Researcher: The target is a DUF982 domain-containing protein from Mesorhizobium, possibly just one domain of it. The binder is an antibody Fv.

Target: MDKLQFTVPVRIKADPTAHVSEIYDVDDALTFLQNWETGRLGPVYQTAMSSCFAAKVNEVTAEQARNDFLNFAQVAGILAKDDAPSTVPEGENGLKPVPK

Starting design: VH: QVQLTESGPGLVAPSQSLSITCTVSGFSLTDYDVHWVRQPPGKGLEWLVVIWFFGSTSYNSALKSRLSISKDNSKSQVFLKMNSLQTDDTAMYYCARLGQNAYWGQGTTLTVSS VL: DIELTQSPATLSVTPGDSVSLSCRASQSVSSFLHWYQQKSHESPRLLIKYASSLQSGIPSRFSGSGSGTDFTLSINSVETEDFGMYFCQQLNFRYSTFGGGTKLEIK

In silico complex, binder last:
Amino acid sequence: MDKLQFTVPVRIKADPTAHVSEIYDVDDALTFLQNWETGRLGPVYQTAMSSCFAAKVNEVTAEQARNDFLNFAQVAGILAKDDAPSTVPEGENGLKPVPK
Amino acid sequence: QVQLTESGPGLVAPSQSLSITCTVSGFSLTDYDVHWVRQPPGKGLEWLVVIWFFGSTSYNSALKSRLSISKDNSKSQVFLKMNSLQTDDTAMYYCARLGQNAYWGQGTTLTVSS
Amino acid sequence: DIELTQSPATLSVTPGDSVSLSCRASQSVSSFLHWYQQKSHESPRLLIKYASSLQSGIPSRFSGSGSGTDFTLSINSVETEDFGMYFCQQLNFRYSTFGGGTKLEIK
């Protein structure tokens, strides 16, 4: 339903004691970035933030924003490991979790 | 060392305006958002407003008509203004850097009384 | 706007008891839910970030769980220093809200 939904969620583990979080759409990505403090000075964080805002105004696609956010997550070292499944139960009307 | 320090008038008459300054150190306002949160005596925390690092602002919807926030990045200062004060605006006012980590000022007390 | 409802409003316990505090969001906040402790005459202190991640320096008797709309802060074997107010917070890219708080007090 939401055209800003990612085709595949980005899986995040913000620190070793956190549960895996799944980032389903541009709004989730923006919320995570606003909560995030480490590395805000770096160009990768700034690109992810700018790309997600650009997606909100239809200047880039949700998938471009996802790729930039994915790159941020990789550089920040918070991308979840292979054991965390990318598939989740189909969401209700909110499109969270993402359908297969 | 991250520090935030609030400075305000202490006592203000009803119907007048509040101006409070938050002075920050240990970080740049071009990199981090700053929030204002208040707490009436014996009550819970009420979020008021944020000024985002990129300059945009977001307000508590119930108070938006009376609030404004601005900042001077070069002076490391954030400014809160609240108009049309009433006695129930009496509270401790905090500025804070919130998110993955939280840093709060010590707060400044505002009393709205005749 | 997202509302956070904390329950109970007051929880009276004896040191050594284990307790759970509830925070419910009016709409999903995913895992972007944080827990604070506030003692009398002090600024709030971050305990749990991202629903379940223990902040550095916080005792391991504190833990958090939940996602979406239902969140729990648990304190295993309450100590006398744990009495005070507890608040949940959501922070998204538009705004933040706090729950009304739960007072943890000695029975």

Where is the site?

Modeller: It spans helical residues from D27 to K56, the loops around H19 and R40, and a little strand. Binder residues carry H: or L: for heavy or light chain, numbered sequentially along each; unprefixed residues are the target's. All structures and binding outcomes here are predictions, with no affinity measurements behind them.

Researcher: What does L:S52→G do? The serine rests against H19 and hydrogen-bonds to its backbone.

Modeller: Predicted binding is essentially unchanged, so the starting design stays. Glycine only grazes H19, suggesting that this hydrogen bond is dispensable.

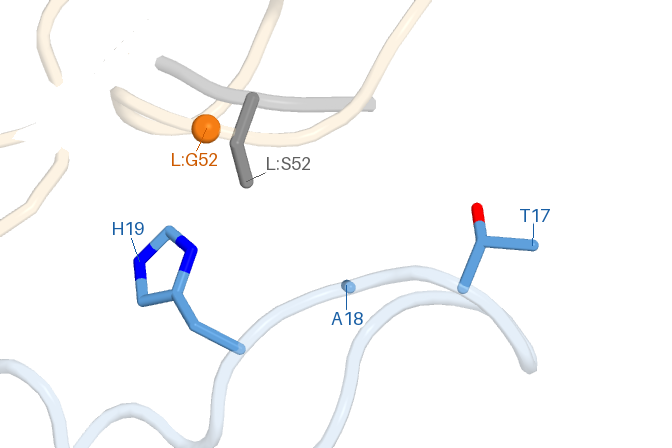
L:S52→G near T17, A18 and H19, with the old side chain gray, the new orange and target residues blue. These views use one predicted model apiece and draw its polar contacts as dashes; the text goes by what most predictions agree on, which may be fewer bonds.

Researcher: And L:F32→R/L:S53→F? L:F32 lies against T31 and F32, while L:S53 hydrogen-bonds to D15 and touches A18.

Modeller: This candidate is predicted to bind far more weakly, with no reliable pose. Charge in a greasy contact or bulk beside D15 could be responsible.

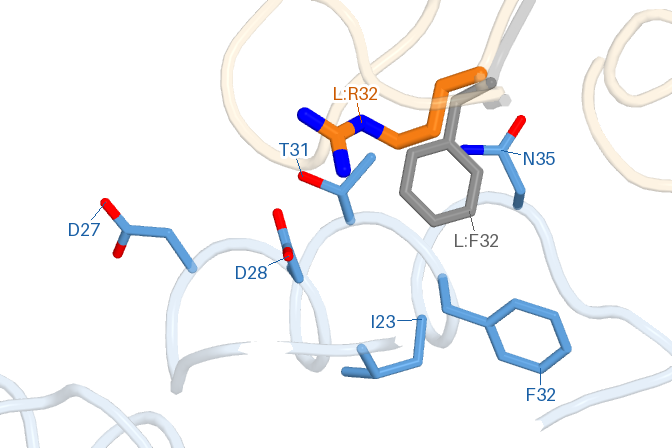
L:F32→R overlaid on the earlier pose, near D28, T31 and F32.

Researcher: What about L:F32→W/L:Y50→E? Besides the L:F32 contacts, this involves L:Y50, which touches A14, F32 and N35 and hydrogen-bonds to the N35 backbone.

Modeller: Again, far weaker predicted binding and no trustworthy pose. Both rings meeting the target's F32 change together, so neither edit can be singled out.

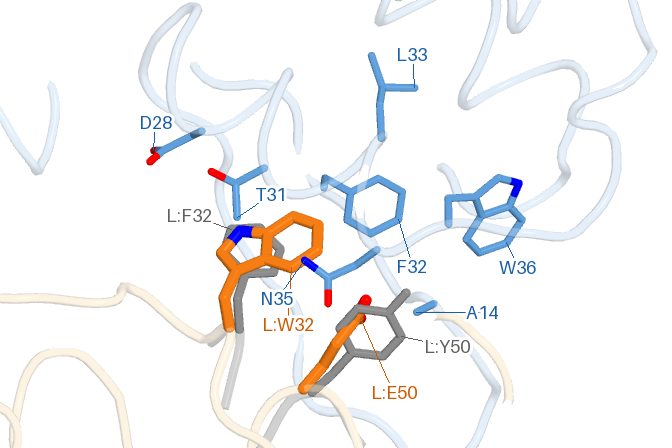
L:F32→W/L:Y50→E overlaid on the earlier pose, near A14, T31, F32 and N35.

Researcher: L:S53→G removes the side chain that bonds to D15 and touches A18. What follows?

Modeller: It is predicted to bind more tightly and becomes the best design so far. Glycine hardly touches the loop, but framework residue L:K49 gains a salt bridge to D15. Removing the serine may give the lysine access.

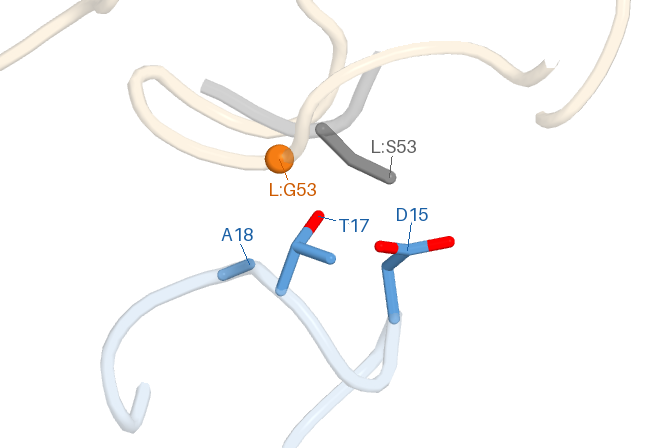
L:S53→G beside D15, T17 and A18.

Researcher: On that background, L:S31→N/L:S52→D? These serines hydrogen-bond to S21 and the H19 backbone, respectively.

Modeller: The pair is predicted to bind more weakly and is dropped. Both bonds survive, and aspartate adds another to H19, but H:Q100 loses its bond to the T38 backbone. The local contacts don't explain the decline.

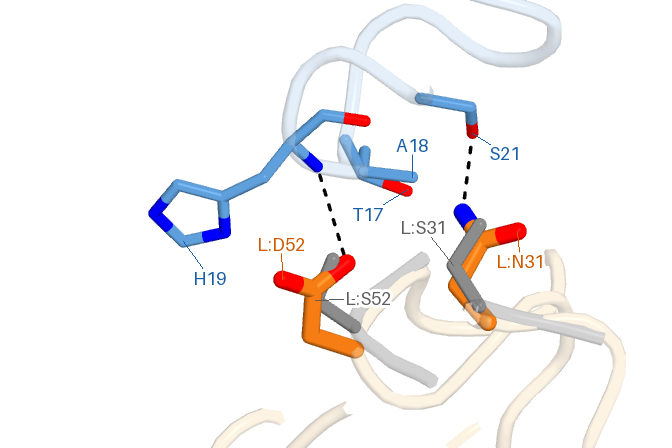
L:S31→N/L:S52→D near A18, H19 and S21.

Researcher: How does H:F53→Y/H:F54→Y fare? H:F53 lies against R40, Y45 and M49, and H:F54 against the target's F53.

Modeller: It is predicted to bind far more tightly, and both edits carry forward. H:Y53 contacts R40 and L41 and hydrogen-bonds to Q46, while H:Y54 bonds to Q34. Hydroxyls plausibly suit this glutamine-bearing surface, though each one's share is unknown.

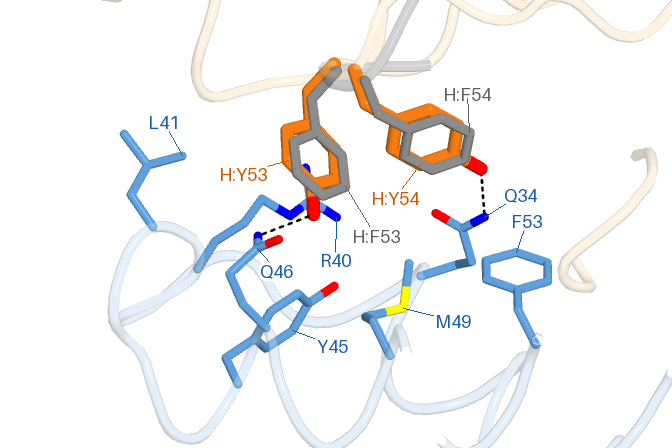
H:F53→Y/H:F54→Y among Q34, R40, L41, Q46 and F53.

Researcher: Then L:S30→F/L:S52→N? L:S30 hydrogen-bonds to D28, and L:S52 to the H19 backbone.

Modeller: Predicted binding is much weaker, so neither stays. Asparagine keeps the H19 bond, and phenylalanine lies against Y24 and D28. However, the D28 hydrogen bond and the L:K49 salt bridge disappear, perhaps outweighing the added packing.

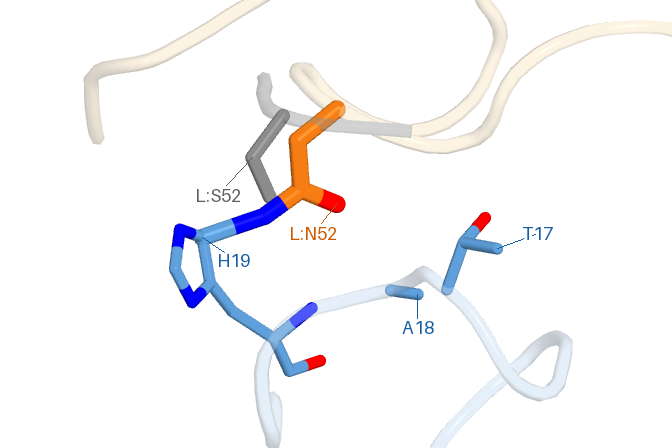
L:S52→N beside T17, A18 and H19.

Researcher: What of H:Y54→M/L:L54→I? The tyrosine hydrogen-bonds to Q34, and the leucine's backbone to T17.

Modeller: This is predicted to bind more tightly, making it the best design so far. Isoleucine keeps the T17 bond, while methionine only brushes Q34, so that tyrosine's bond seems unnecessary. Nearby, L:N92 replaces L:L91 in bonding to N35, and L:F93 gains contact with T31. Why these shifts help is unclear.

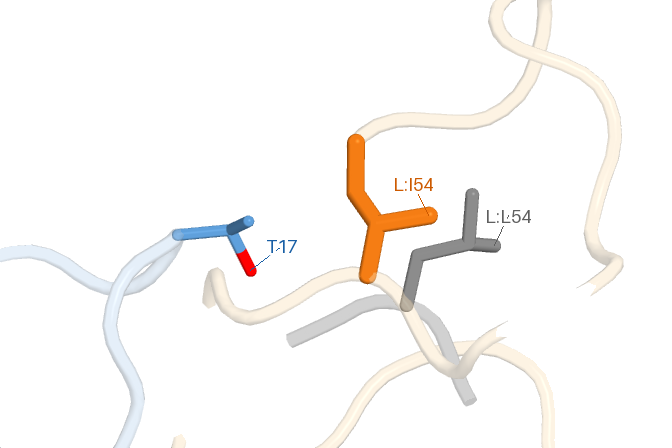
L:L54→I beside T17.

Researcher: And L:Y50→D/L:L91→F? L:Y50 now rests on A14 and F32, and L:L91 on N35.

Modeller: The candidate is predicted to bind much more weakly, and its placement is uncertain. Aspartate may be a poor partner for that nonpolar patch, or phenylalanine may crowd N35.

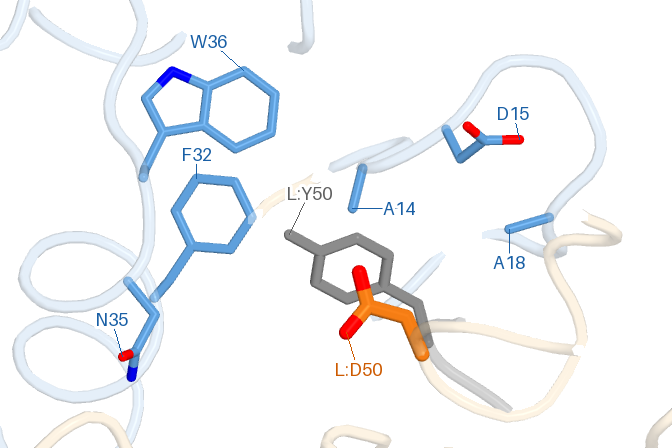
L:Y50→D overlaid on the earlier pose, near A14, F32 and N35.

Researcher: What happens with L:Y50→R/L:I54→T, changing the ring on A14 and F32 and the residue whose backbone bonds to T17?

Modeller: Far weaker binding is predicted. The pose shifts, arginine lands on W36, threonine has no stable contact, and H:Y53 leaves R40 and L41. Losing the ring may unseat the Fv.

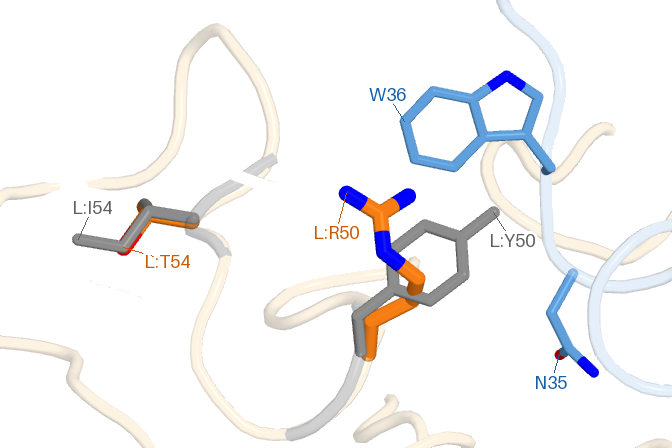
L:Y50→R/L:I54→T near N35 and W36, with the old binder overlaid on the new pose.

Researcher: How about H:L98→I/L:S52→R? The leucine just grazes E37, and the serine bonds to the H19 backbone.

Modeller: It is predicted to bind more weakly. Isoleucine remains peripheral, and arginine touches H19 without the bond. L:S31 loses its S21 bond and L:K49 its salt bridge, so the long arginine may disturb its neighbours.

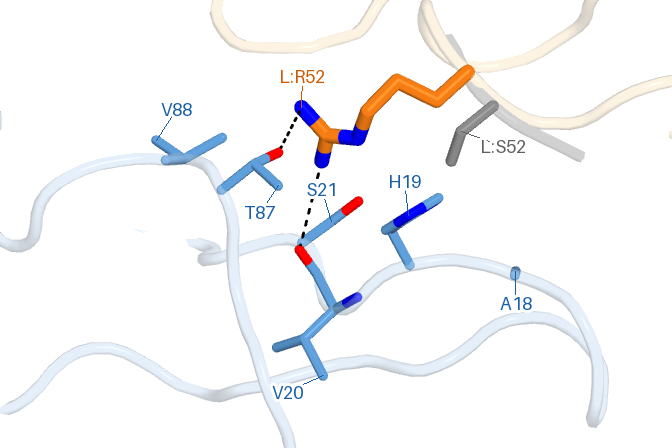
L:S52→R near A18, H19 and S21.

Researcher: And L:F32→I alone? The ring currently touches I23, D28, T31 and F32.

Modeller: Predicted binding weakens. Isoleucine keeps T31 and F32 and adds N35, but misses I23 and D28, while H:D31 and H:Y53 lose their R40 contacts. Being hydrophobic seems insufficient here; the ring's shape and reach probably matter.

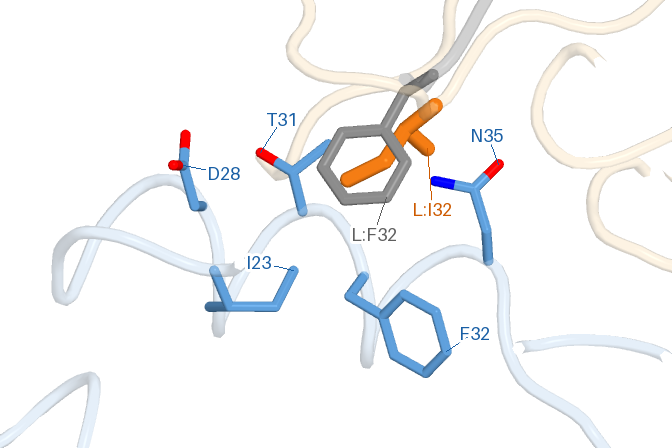
L:F32→I among I23, D28, T31, F32 and N35.

Researcher: What about L:S52→V/L:F93→I? The serine holds the H19 backbone, and L:F93 lies across D27, L30, T31, Q34 and K56.

Modeller: They are predicted to bind far more weakly, without a dependable pose. Isoleucine probably cannot cover that broad helical surface, although the valine may contribute too.

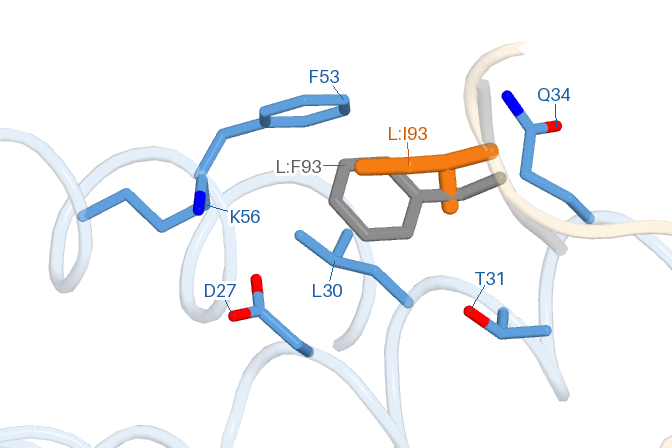
L:F93→I near D27, L30, T31, Q34 and K56.

Researcher: H:T30→F/H:G99→Y changes two residues with only slight contacts, the first with L41, the second with N35 and E37. How does it do?

Modeller: Binding is predicted to be much weaker. Phenylalanine still scarcely reaches L41. Tyrosine presses against Q34, N35 and E37, but H:Q100 loses its backbone bonds to N35 and E37. The extra bulk may displace the heavy chain's third loop.

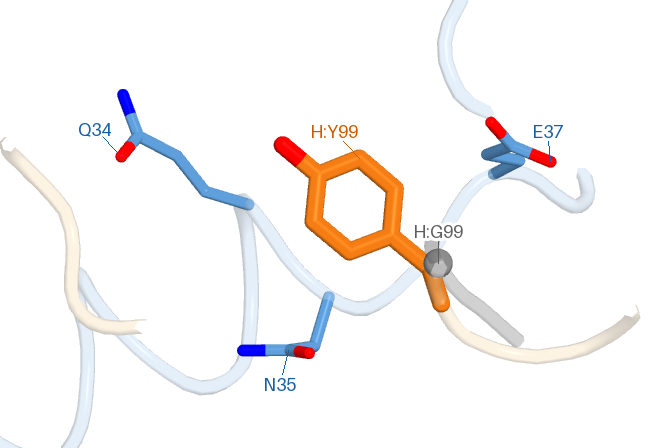
H:G99→Y beside Q34, N35 and E37.

Researcher: And L:Y50→K by itself, replacing the ring on A14 and F32?

Modeller: That is predicted to bind far more weakly. The pose moves, lysine only skims N35 and W36, and H:D31 and H:Y53 let go of R40. This isolates the position, suggesting that the tyrosine anchors the Fv in a way charged side chains cannot.

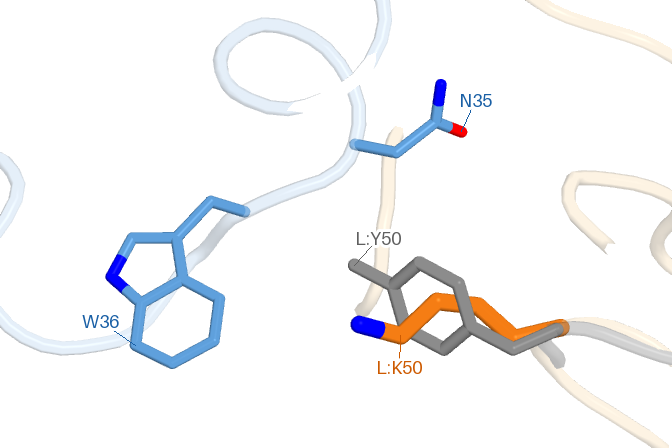
L:Y50→K near N35 and W36, with the old binder overlaid on the new pose.

Researcher: What does L:G53→S/L:L91→E do? The glycine lightly touches D15, T17 and A18, and the leucine rests on N35.

Modeller: Much weaker binding is predicted, and no convincing pose emerges. Earlier designs docked with that serine, so burying glutamate against N35 is the likelier problem.

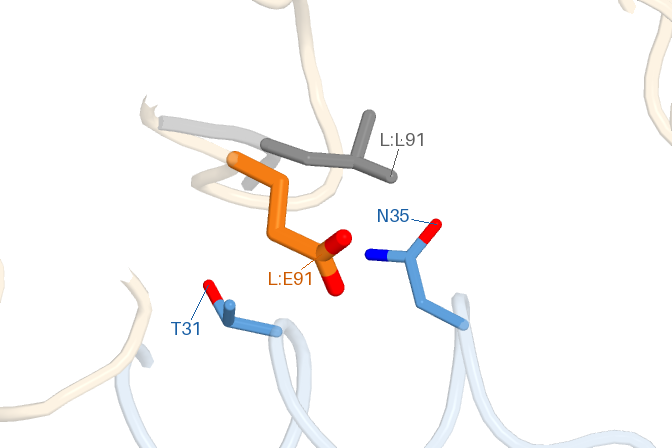
L:L91→E overlaid on the earlier pose, near T31 and N35.

Researcher: Which design is best overall?

Modeller: The one carrying H:F53→Y/H:F54→M/L:S53→G/L:L54→I. It is predicted to bind far more tightly than the start, with a confidently modelled interface.

Final design: VH: QVQLTESGPGLVAPSQSLSITCTVSGFSLTDYDVHWVRQPPGKGLEWLVVIWYMGSTSYNSALKSRLSISKDNSKSQVFLKMNSLQTDDTAMYYCARLGQNAYWGQGTTLTVSS VL: DIELTQSPATLSVTPGDSVSLSCRASQSVSSFLHWYQQKSHESPRLLIKYASGIQSGIPSRFSGSGSGTDFTLSINSVETEDFGMYFCQQLNFRYSTFGGGTKLEIK

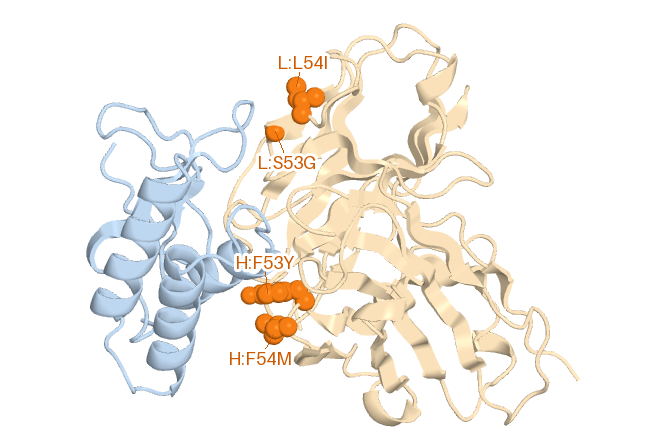
The final complex, with the target pale blue, the binder pale orange and side chains differing from the start as orange spheres.

Researcher: So what does this target want from a binder?

Modeller: The predictions favor aromatic rings at L:Y50 and L:F32, against the target's F32, and probably at L:F93, across the neighbouring helical surface. Polar contacts surround them: H:Q100 bonds along N35, E37 and T38, H:D33 pairs with R40, H:Y53 reaches Q46, and L:K49 pairs with D15, apparently helped by glycine at L:53.

They also favor keeping L:52 and H:99 small and leucine at L:91, though the evidence against alternatives comes from paired edits. Avoid charge at L:50, isoleucine at L:32, and bulk that adds local contacts at the expense of established hydrogen bonds.